User: The target is a nucleotidyl transferase AbiEii/AbiGii toxin family protein, perhaps only one domain of it. The binder is a 91-residue minibinder. I want to go through a series of edits, each tried on the best design so far, and learn what each does.
Target sequence: MWDESKHPRTGDGRFDVAKNPAPESPLAGEGPVSVEDQMLDVEFQFGVGPEQVKRDHLISHALAAIANSGTEDVVFFGGTALSRTLLTDLRLSEDIDLIALGDRGEISDRIEQSLDRALRRPFGRVTFTPRLRDARHPEPSVMTAGGIRVQIQLLSAEGYPPWPTEVVDIEQRYADAPPARMRVLTPEGFVASKLSAWVDREAPRDLYDLWALTQRGNITPEAAALFGKYGPFTSTRGISFVRVPTDAEWDAALDHQCIVGVRPREAAEMVQAALNDLG
Starting binder sequence: SSEAQKEYEEQSKLFEALFDAMEKFVDKTVSSVGSLSDDEKEKNYEIVLEMVKILRLLLSDLSDSIDSDEIDSFLERMKKKHKEIRKAIDQ

The two are predicted to dock like this:
Amino acid sequence: MWDESKHPRTGDGRFDVAKNPAPESPLAGEGPVSVEDQMLDVEFQFGVGPEQVKRDHLISHALAAIANSGTEDVVFFGGTALSRTLLTDLRLSEDIDLIALGDRGEISDRIEQSLDRALRRPFGRVTFTPRLRDARHPEPSVMTAGGIRVQIQLLSAEGYPPWPTEVVDIEQRYADAPPARMRVLTPEGFVASKLSAWVDREAPRDLYDLWALTQRGNITPEAAALFGKYGPFTSTRGISFVRVPTDAEWDAALDHQCIVGVRPREAAEMVQAALNDLG
Amino acid sequence: SSEAQKEYEEQSKLFEALFDAMEKFVDKTVSSVGSLSDDEKEKNYEIVLEMVKILRLLLSDLSDSIDSDEIDSFLERMKKKHKEIRKAIDQ
């Protein structure tokens, strides 16, 4: 017989299941922590191979360059923005998603120039295929530096929901990557945006991010109201979780980014329950 | 219940056995690293990554019955072994 008094918990009842536990501080008595050691810490934390961490390292430098290009007219959003703000311990997201709040062509050129300047020393020649300004929705530009590929998408603000934004210091995991202060979605905006993405494509990573946001208590009436105002439906009650990713689809999307502690059906049920509880 | 206690004890024994096996595998790999090919080094590292993933999921399942200091201790020991094998094969 299950005794609920032995397992009284919010969420799924596991320690830090929504997060991959980070190592504690460097061992006492050791010298400065090298970037190599920090990369090994990230490999351990997320349970991923060195290739994923090398990309995360490049992304960290890229984000600093984008932030330092004078891009107050740029919104950083999507899975990687979540990975550097609300969900820092969840998964290593691989893409950079941006919204231009001004002339997209001019912003594209400025960002490319900043990336080329900032990444050359640590990563070598930077190329874009195609150039950021020439990438056409829905296909991103692919930045290559040091043999590492990162997809970068810069969208025009026209036609996209005006989710609320705020300026924050994003998470940087490596000592050689400069600090980055970036405009991102608010927590409510992130949730509304991810719910909208789930409606559009039913992708495993969107559901997983929503599950993690549920565990953090971010499925709030304020987020639901934003979804109802600017999302594809006038209410979150219209969102379906009937089509759950298969275990194979789930693992293929997530296993190289993190240690996954929830199955897709369970994740969907928890997100749905949180939405239902909003009344 | 006594069924929940038995299940916990069996899972705890499995965790400890697998943890011991992981540590011994790392120690053997490190001690023999000079005789391993590049392919063998990479395969052994991948095996350790998978063992650590399994151990962390088992630890999560046991977390209701283990205090946070003990969980942190296991995580630090795993982290240490992971770094030991990585550094040995990179040399």
How does the starting design sit?

Model: Everything here, structures and outcomes alike, comes from computer prediction; no binding has been measured. In the model, binder helices 2 and 3 lie on the target, while helix 1 makes no listed contact. Two target regions matter. One is a helix with acidic Asp37, Asp41 and Glu43 beside greasy Leu40 and Phe44. The other is a loop around Phe15. On the binder, Lys79, Lys83 and Lys87 in helix 3 pair with Asp41 and Asp37, and Met78 and His82 cover Phe44. From helix 2, Arg56 hydrogen-bonds to the backbone of Phe44 and Gln45, and Ser60 and Ser63 meet Phe15, helped by Ile71 of helix 3.

User: The first edit is Glu76Arg, in helix 3. What's its effect on binding to the target?

Model: Neutral, by prediction, so the starting design remains the best design so far. Glu76 only just reaches the target's Pro23 and Glu24. Arg76 forms a salt bridge with Glu24, as opposite charges should, but Ser63 loses its contact with Phe15 as the modelled placement moves. The gain and the loss may offset each other.

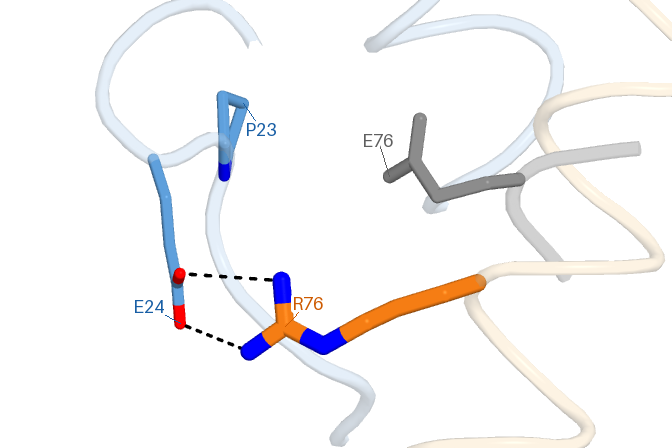
Close-up of Glu76Arg, with the old side chain in gray, the new one in orange and the target's Pro23 and Glu24 in blue. Dashes in these pictures mark polar contacts in a single prediction; the discussion ignores those that don't recur across predictions.

User: Next is a triple edit, Asp61Ala/Ser63Ala/Ser68Glu, with the first two in helix 2 and the third in helix 3. Does it damage the interface between this binder and the target?

Model: No, it likely benefits binding, and all three edits are carried forward. The contacts don't readily say why. Asp61 was just within reach of the target's Arg14, and Ala61 touches nothing steadily. Ser63 gives up a hydrogen bond to the backbone of Phe15, and Ala63 has no steady contact in its place. Position 68 has none before or after. Elsewhere, His82 gains a hydrogen bond to Glu43 as the binder shifts. Since the edits came together, none can be credited alone.

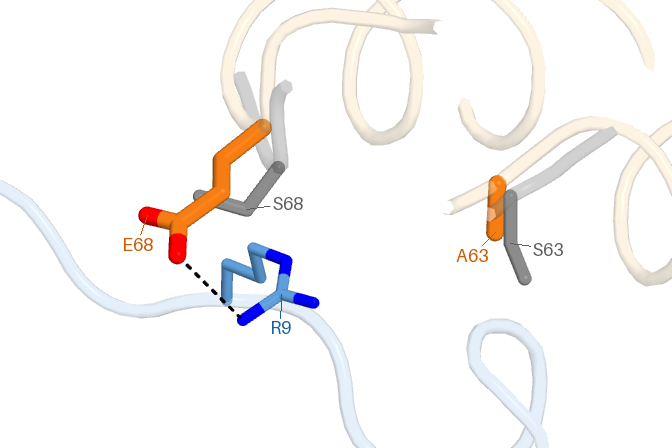
Close-up of Ser63Ala and Ser68Glu, with the target's Arg9 drawn.

User: Now Ser60Ala/Ala61Asp/Glu68Ser, which restores the original residues at 61 and 68 and changes Ser60 in helix 2. In which direction does affinity for the target shift?

Model: Neither direction; affinity is predicted to stay about the same, and the edit is not kept. Ser60 has no steady target contact in the best design so far, whereas Ala60 rests on the target's Val17, one small nonpolar group against another. Positions 61 and 68 stay free of steady contacts. Lys53 loses its contact with Gly47. With three changes at once, small effects could be hiding one another.

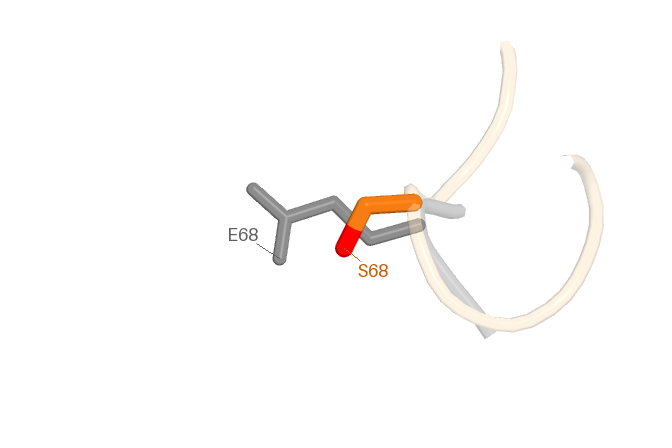
Close-up of Glu68Ser, where no target residue is close enough to be drawn.

User: A basic question about Arg86Lys, near the end of helix 3: what does it do to affinity for the target?

Model: It leaves it alone, according to the prediction, and Arg86 stays. Both side chains lie against the target's Leu40, and both are long and positively charged, which probably explains why the swap is tolerated. The model does lose some contacts elsewhere: Lys53 lets go of Gly47, including a hydrogen bond to its backbone, and Lys87 leaves Leu40. Those losses don't show in the predicted outcome.

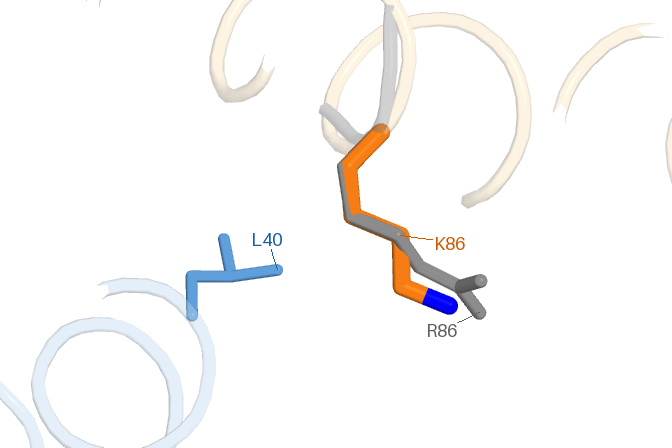
Close-up of Arg86Lys beside the target's Leu40.

User: The same kind of swap in helix 2, then: Arg56Lys. Does this variant lose affinity for the target?

Model: No, it is predicted to gain affinity, and Lys56 joins the best design so far. The residue's own contacts don't explain it: like Arg56, Lys56 hydrogen-bonds to the backbone of Phe44 and Gln45 and lies against Phe44 and Ile259. What changes is the neighborhood. Ser60 now hydrogen-bonds to the backbone of Phe15, and Ile71 and Leu75 rest on that ring. In exchange, Lys53 loses Gly47 and His82 loses its hydrogen bond to Glu43. Better cover of the greasy Phe15 may be the benefit.

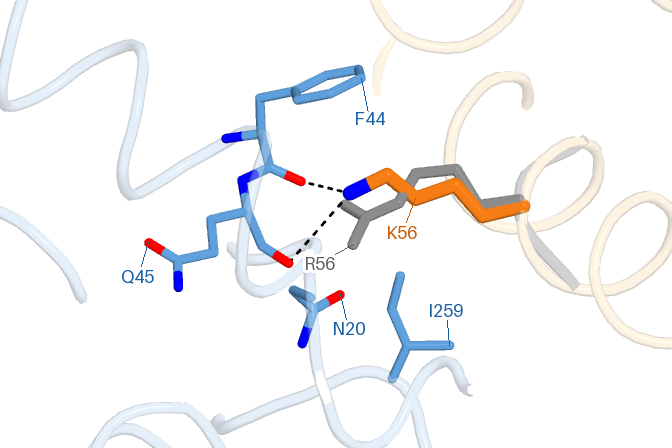
Close-up of Arg56Lys, with the target's Asn20, Phe44, Gln45 and Ile259.

User: Met78Ser, in helix 3. What's the effect on binding?

Model: Negative, as predicted, so Met78 stays. Met78 lies against the target's Phe44. Ser78 still touches that ring, but it is smaller and polar, so it probably offers less nonpolar cover. Two other contacts go as well: the hydrogen bond from Ser60 to the Phe15 backbone, and the contact between His82 and Leu40.

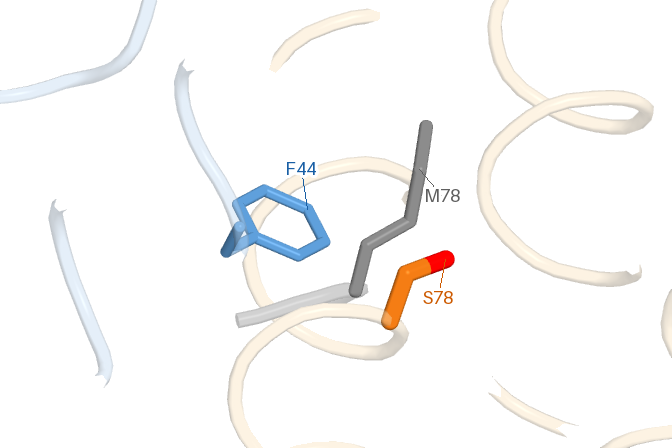
Close-up of Met78Ser beside the target's Phe44.

User: Position 60 again, this time as Ser60Glu. Does that damage the interface?

Model: Yes, binding likely suffers, and Ser60 is retained. In the best design so far, Ser60 hydrogen-bonds to the backbone of Phe15 and rests against its side chain. Glu60 has no steady contact with the target at all. Helix 2 does pick up contacts elsewhere, from Leu49 to Gly47 and Val48 and from Lys53 to the Gly47 backbone, yet the prediction still falls. A larger, charged side chain is probably a poor neighbor for Phe15.

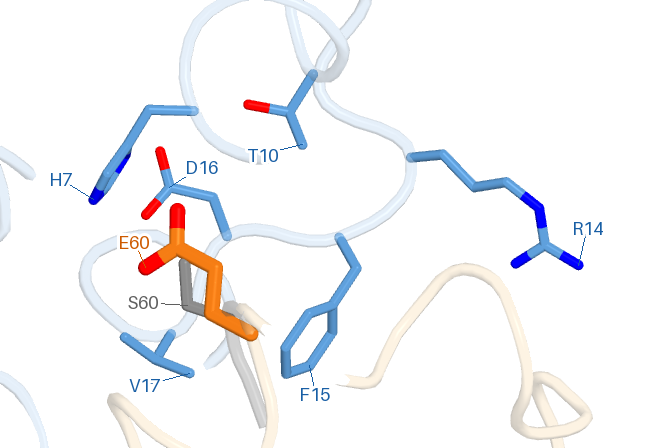
Close-up of Ser60Glu, with the target's His7, Thr10, Arg14, Phe15, Asp16 and Val17.

User: Another triple: Ile66Val in the loop between helices 2 and 3, with Ile71Val and Leu75Lys in helix 3. Which way does affinity shift?

Model: Downward, and by a large margin in the prediction; none of the three is kept. Ile71 lies against Phe15, and Leu75 against Phe15 and Pro21. Val71 makes no steady contact, and Lys75 just grazes Phe44. Ser60 and Ala63 also come away from Phe15, leaving that ring far less covered. Losing nonpolar surface there is the likely cause, but the round can't divide the blame. Position 66 has no steady target contact either way.

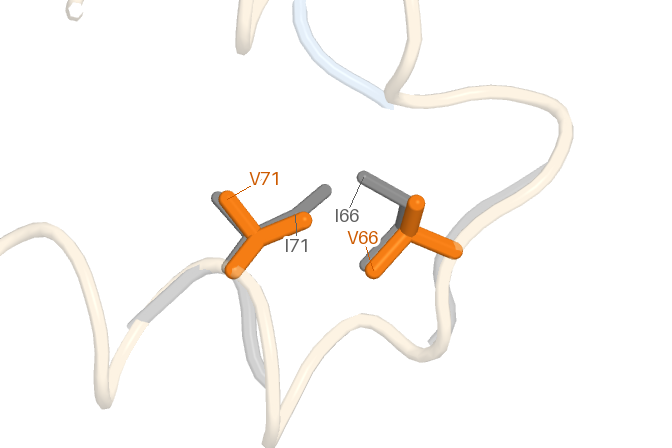
Close-up of Ile66Val and Ile71Val, where no target residue is close enough to be drawn.

User: Given the acidic residues on the target, what does His82Arg, in helix 3, do to affinity?

Model: It reduces it, and the predicted drop is large, so His82 stays. On paper the new contacts look attractive: Arg82 forms a salt bridge with Glu43, hydrogen-bonds to the backbone of Glu43 and Val48, and still lies against Phe44. It gives up His82's contact with Leu40, and farther away Ser60 loses its hydrogen bond to the Phe15 backbone and Ala63 its contact with that residue. These contacts don't account for so large a drop. They do show that an added salt bridge is no guarantee of a better prediction.

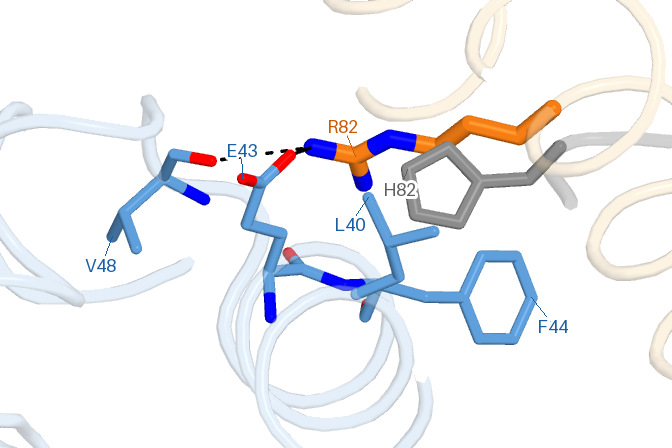
Close-up of His82Arg, with the target's Leu40, Glu43, Phe44 and Val48.

User: And His82Phe at the same position? Does that variant lose affinity?

Model: No, it is predicted to gain affinity, and Phe82 is carried forward. Like His82, Phe82 touches Glu43 and Phe44, though it gives up Leu40. A nonpolar aromatic ring probably suits Phe44 better than histidine or charged arginine does. Helix 2 also comes into closer play: Tyr45 now rests on Pro50, and Leu49 on Gly47 and Val48.

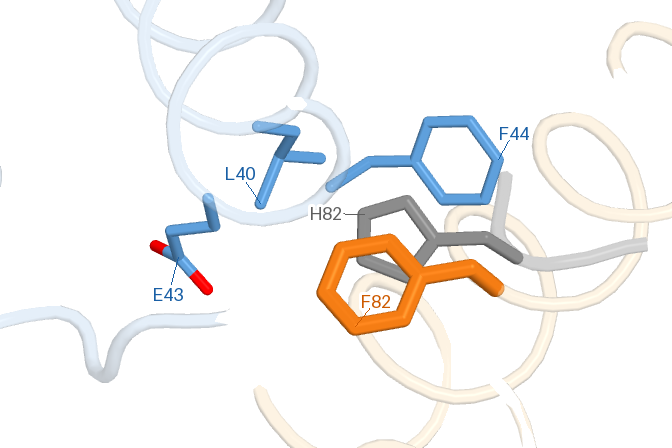
Close-up of His82Phe, with the target's Leu40, Glu43 and Phe44.

User: Next, Tyr8Phe/Gln11Leu in helix 1 together with Lys87Arg in helix 3. The effect?

Model: Neutral, in the prediction, and the best design so far is unchanged. Positions 8 and 11 have no steady target contact before or after. Lys87 pairs with Asp37 and lies against Leu40; Arg87 keeps the salt bridge but loses Leu40. Keeping the positive charge opposite Asp37 may be enough to hold binding level.

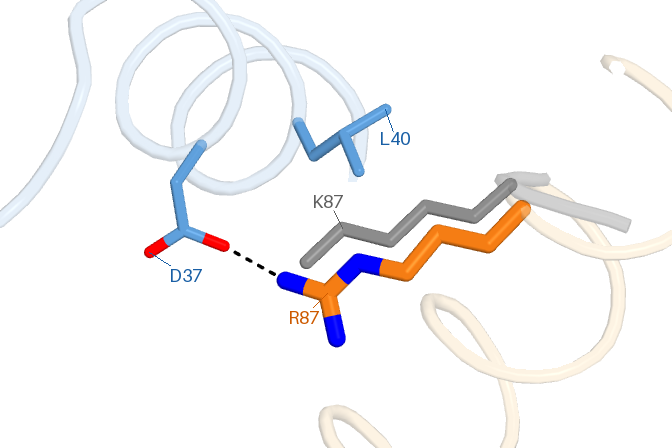
Close-up of Lys87Arg from the triple edit, with the target's Asp37 and Leu40.

User: Take Lys87Arg alone, then. Does it damage the interface?

Model: No, binding likely holds, though with no gain, so Lys87 remains. The contacts change just as they did in the triple edit: the salt bridge with Asp37 persists and the contact with Leu40 goes. On its own, then, the swap looks interchangeable, in keeping with two side chains of the same charge.

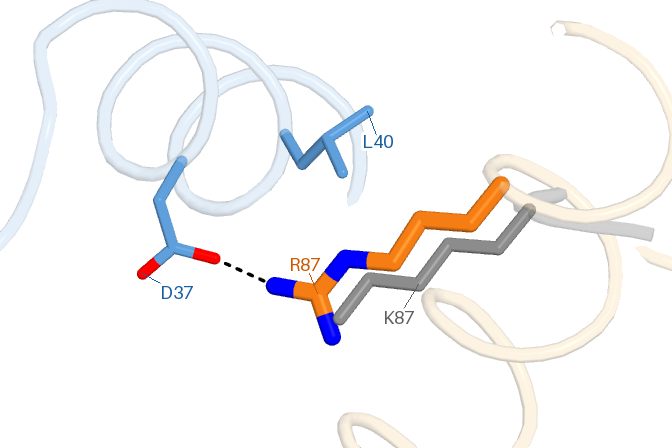
Close-up of Lys87Arg as a single edit, with the target's Asp37 and Leu40.

User: Leu59Tyr, in helix 2. Predict the direction for affinity.

Model: Downward; affinity likely drops, and Leu59 stays. Leu59 lies against the target's Phe15, and Tyr59 makes no steady contact with the target. Tyrosine is bulkier and carries a polar hydroxyl, so it probably doesn't fit the place that leucine fills. An aromatic side chain is not automatically welcome beside an aromatic target residue.

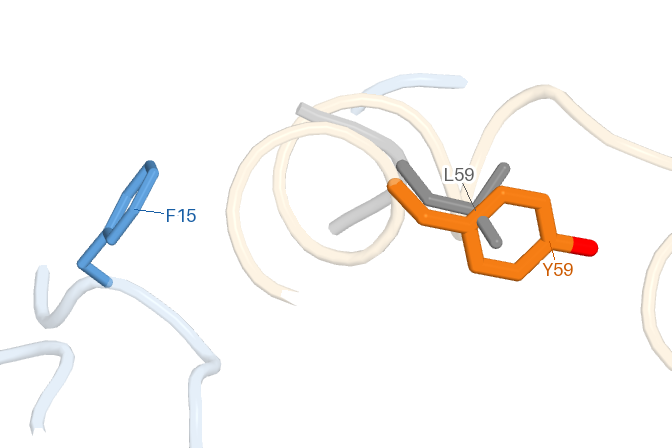
Close-up of Leu59Tyr beside the target's Phe15.

User: What does Ser60Ala/Glu84Lys/Lys87Arg do to affinity? The first is in helix 2, the others in helix 3.

Model: It leaves it alone, as far as the prediction shows, and none of the three is adopted. Ala60 loses the hydrogen bond to the Phe15 backbone but still rests against Phe15. Position 84 has no steady target contact with either residue. Arg87 again keeps Asp37 and loses Leu40. Small size at position 60 may matter more than the hydrogen bond, though a triple edit can't settle that.

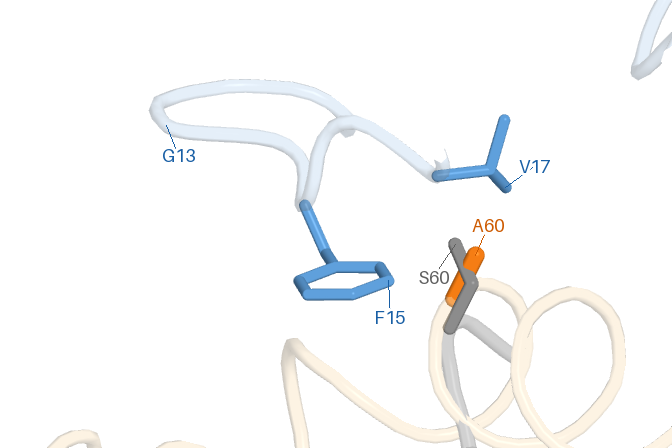
Close-up of Ser60Ala from the triple edit, with the target's Gly13, Phe15 and Val17.

User: Then Ser60Ala by itself. Does it lose affinity?

Model: No, affinity is predicted to be preserved, without improving, so Ser60 stays in the best design so far. Ala60 again drops the hydrogen bond and keeps its contact with Phe15, while Leu57 gains one with Val17. That nonpolar gain may make up for the lost hydrogen bond. Beside Glu60, the pattern is consistent: a small residue is tolerated here, a large charged one is not.

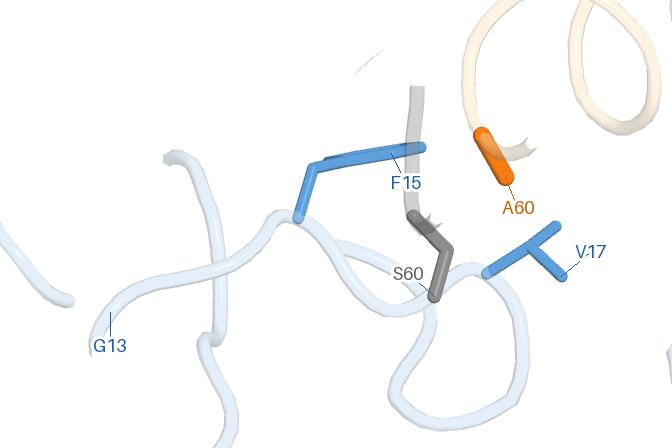
Close-up of Ser60Ala as a single edit, with the target's Gly13, Phe15 and Val17.

User: Glu23Val, in helix 1. Its effect?

Model: Neutral, again by prediction, and Glu23 stays. Neither residue has a steady contact with the target. The edit swaps a charged side chain for a nonpolar one away from the interface, so little change in binding is unsurprising.

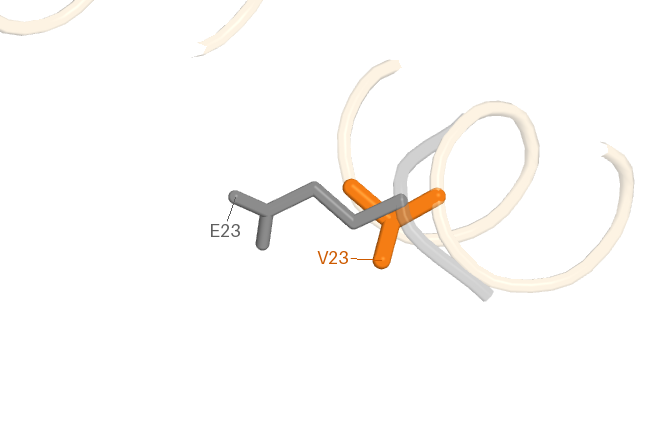
Close-up of Glu23Val, where no target residue is close enough to be drawn.

User: Which design is the best overall, and how does it differ from the start?

Model: It is the one that arose with His82Phe. It carries Arg56Lys, Asp61Ala, Ser63Ala, Ser68Glu and His82Phe, and it is predicted to bind far better than the starting design.
Final binder sequence: SSEAQKEYEEQSKLFEALFDAMEKFVDKTVSSVGSLSDDEKEKNYEIVLEMVKILKLLLSALADSIDEDEIDSFLERMKKKFKEIRKAIDQ

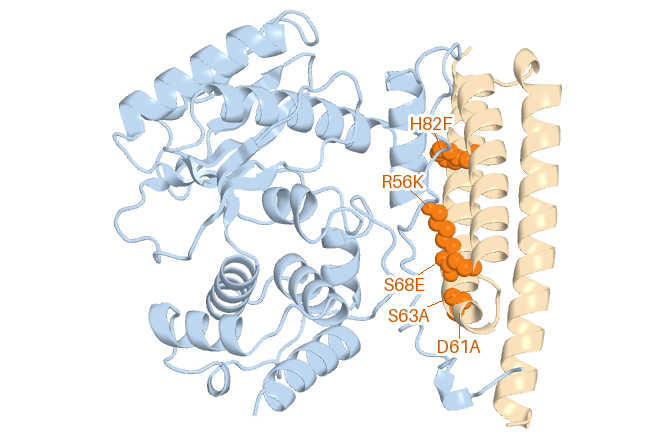
The whole final complex, with the target in pale blue, the binder in pale orange and the side chains that differ from the start as orange spheres.

User: So what does this target want from a binder?

Model: The predictions favor three things. First, nonpolar cover for Phe15, from Leu59, Ile71 and Leu75, with something small at position 60. Serine and alanine do equally well there, while glutamate is predicted to hurt, as is tyrosine at 59. Trimming 71 and charging 75 went badly together with an edit at 66, so their separate shares are unknown.

Second, nonpolar cover for Phe44. Met78 is favored over serine, and at position 82 phenylalanine is favored over histidine, with arginine far behind despite its salt bridge.

Third, positive charge facing the acidic helix. Lys79, Lys83, Arg86 and Lys87 pair with Asp37, Asp41 and Glu43 in the final model. Lysine and arginine look interchangeable at 87, and did at 86 when tried in an earlier background; 79 and 83 were never varied. At 56, lysine is favored over arginine, for reasons its own contacts don't show.

What to avoid is trading nonpolar contact with either ring for charge. Edits away from the interface, such as those at 8, 11, 23 and 84, brought no predicted gain. The helpful triple at 61, 63 and 68 remains unexplained, so it is best treated as a set.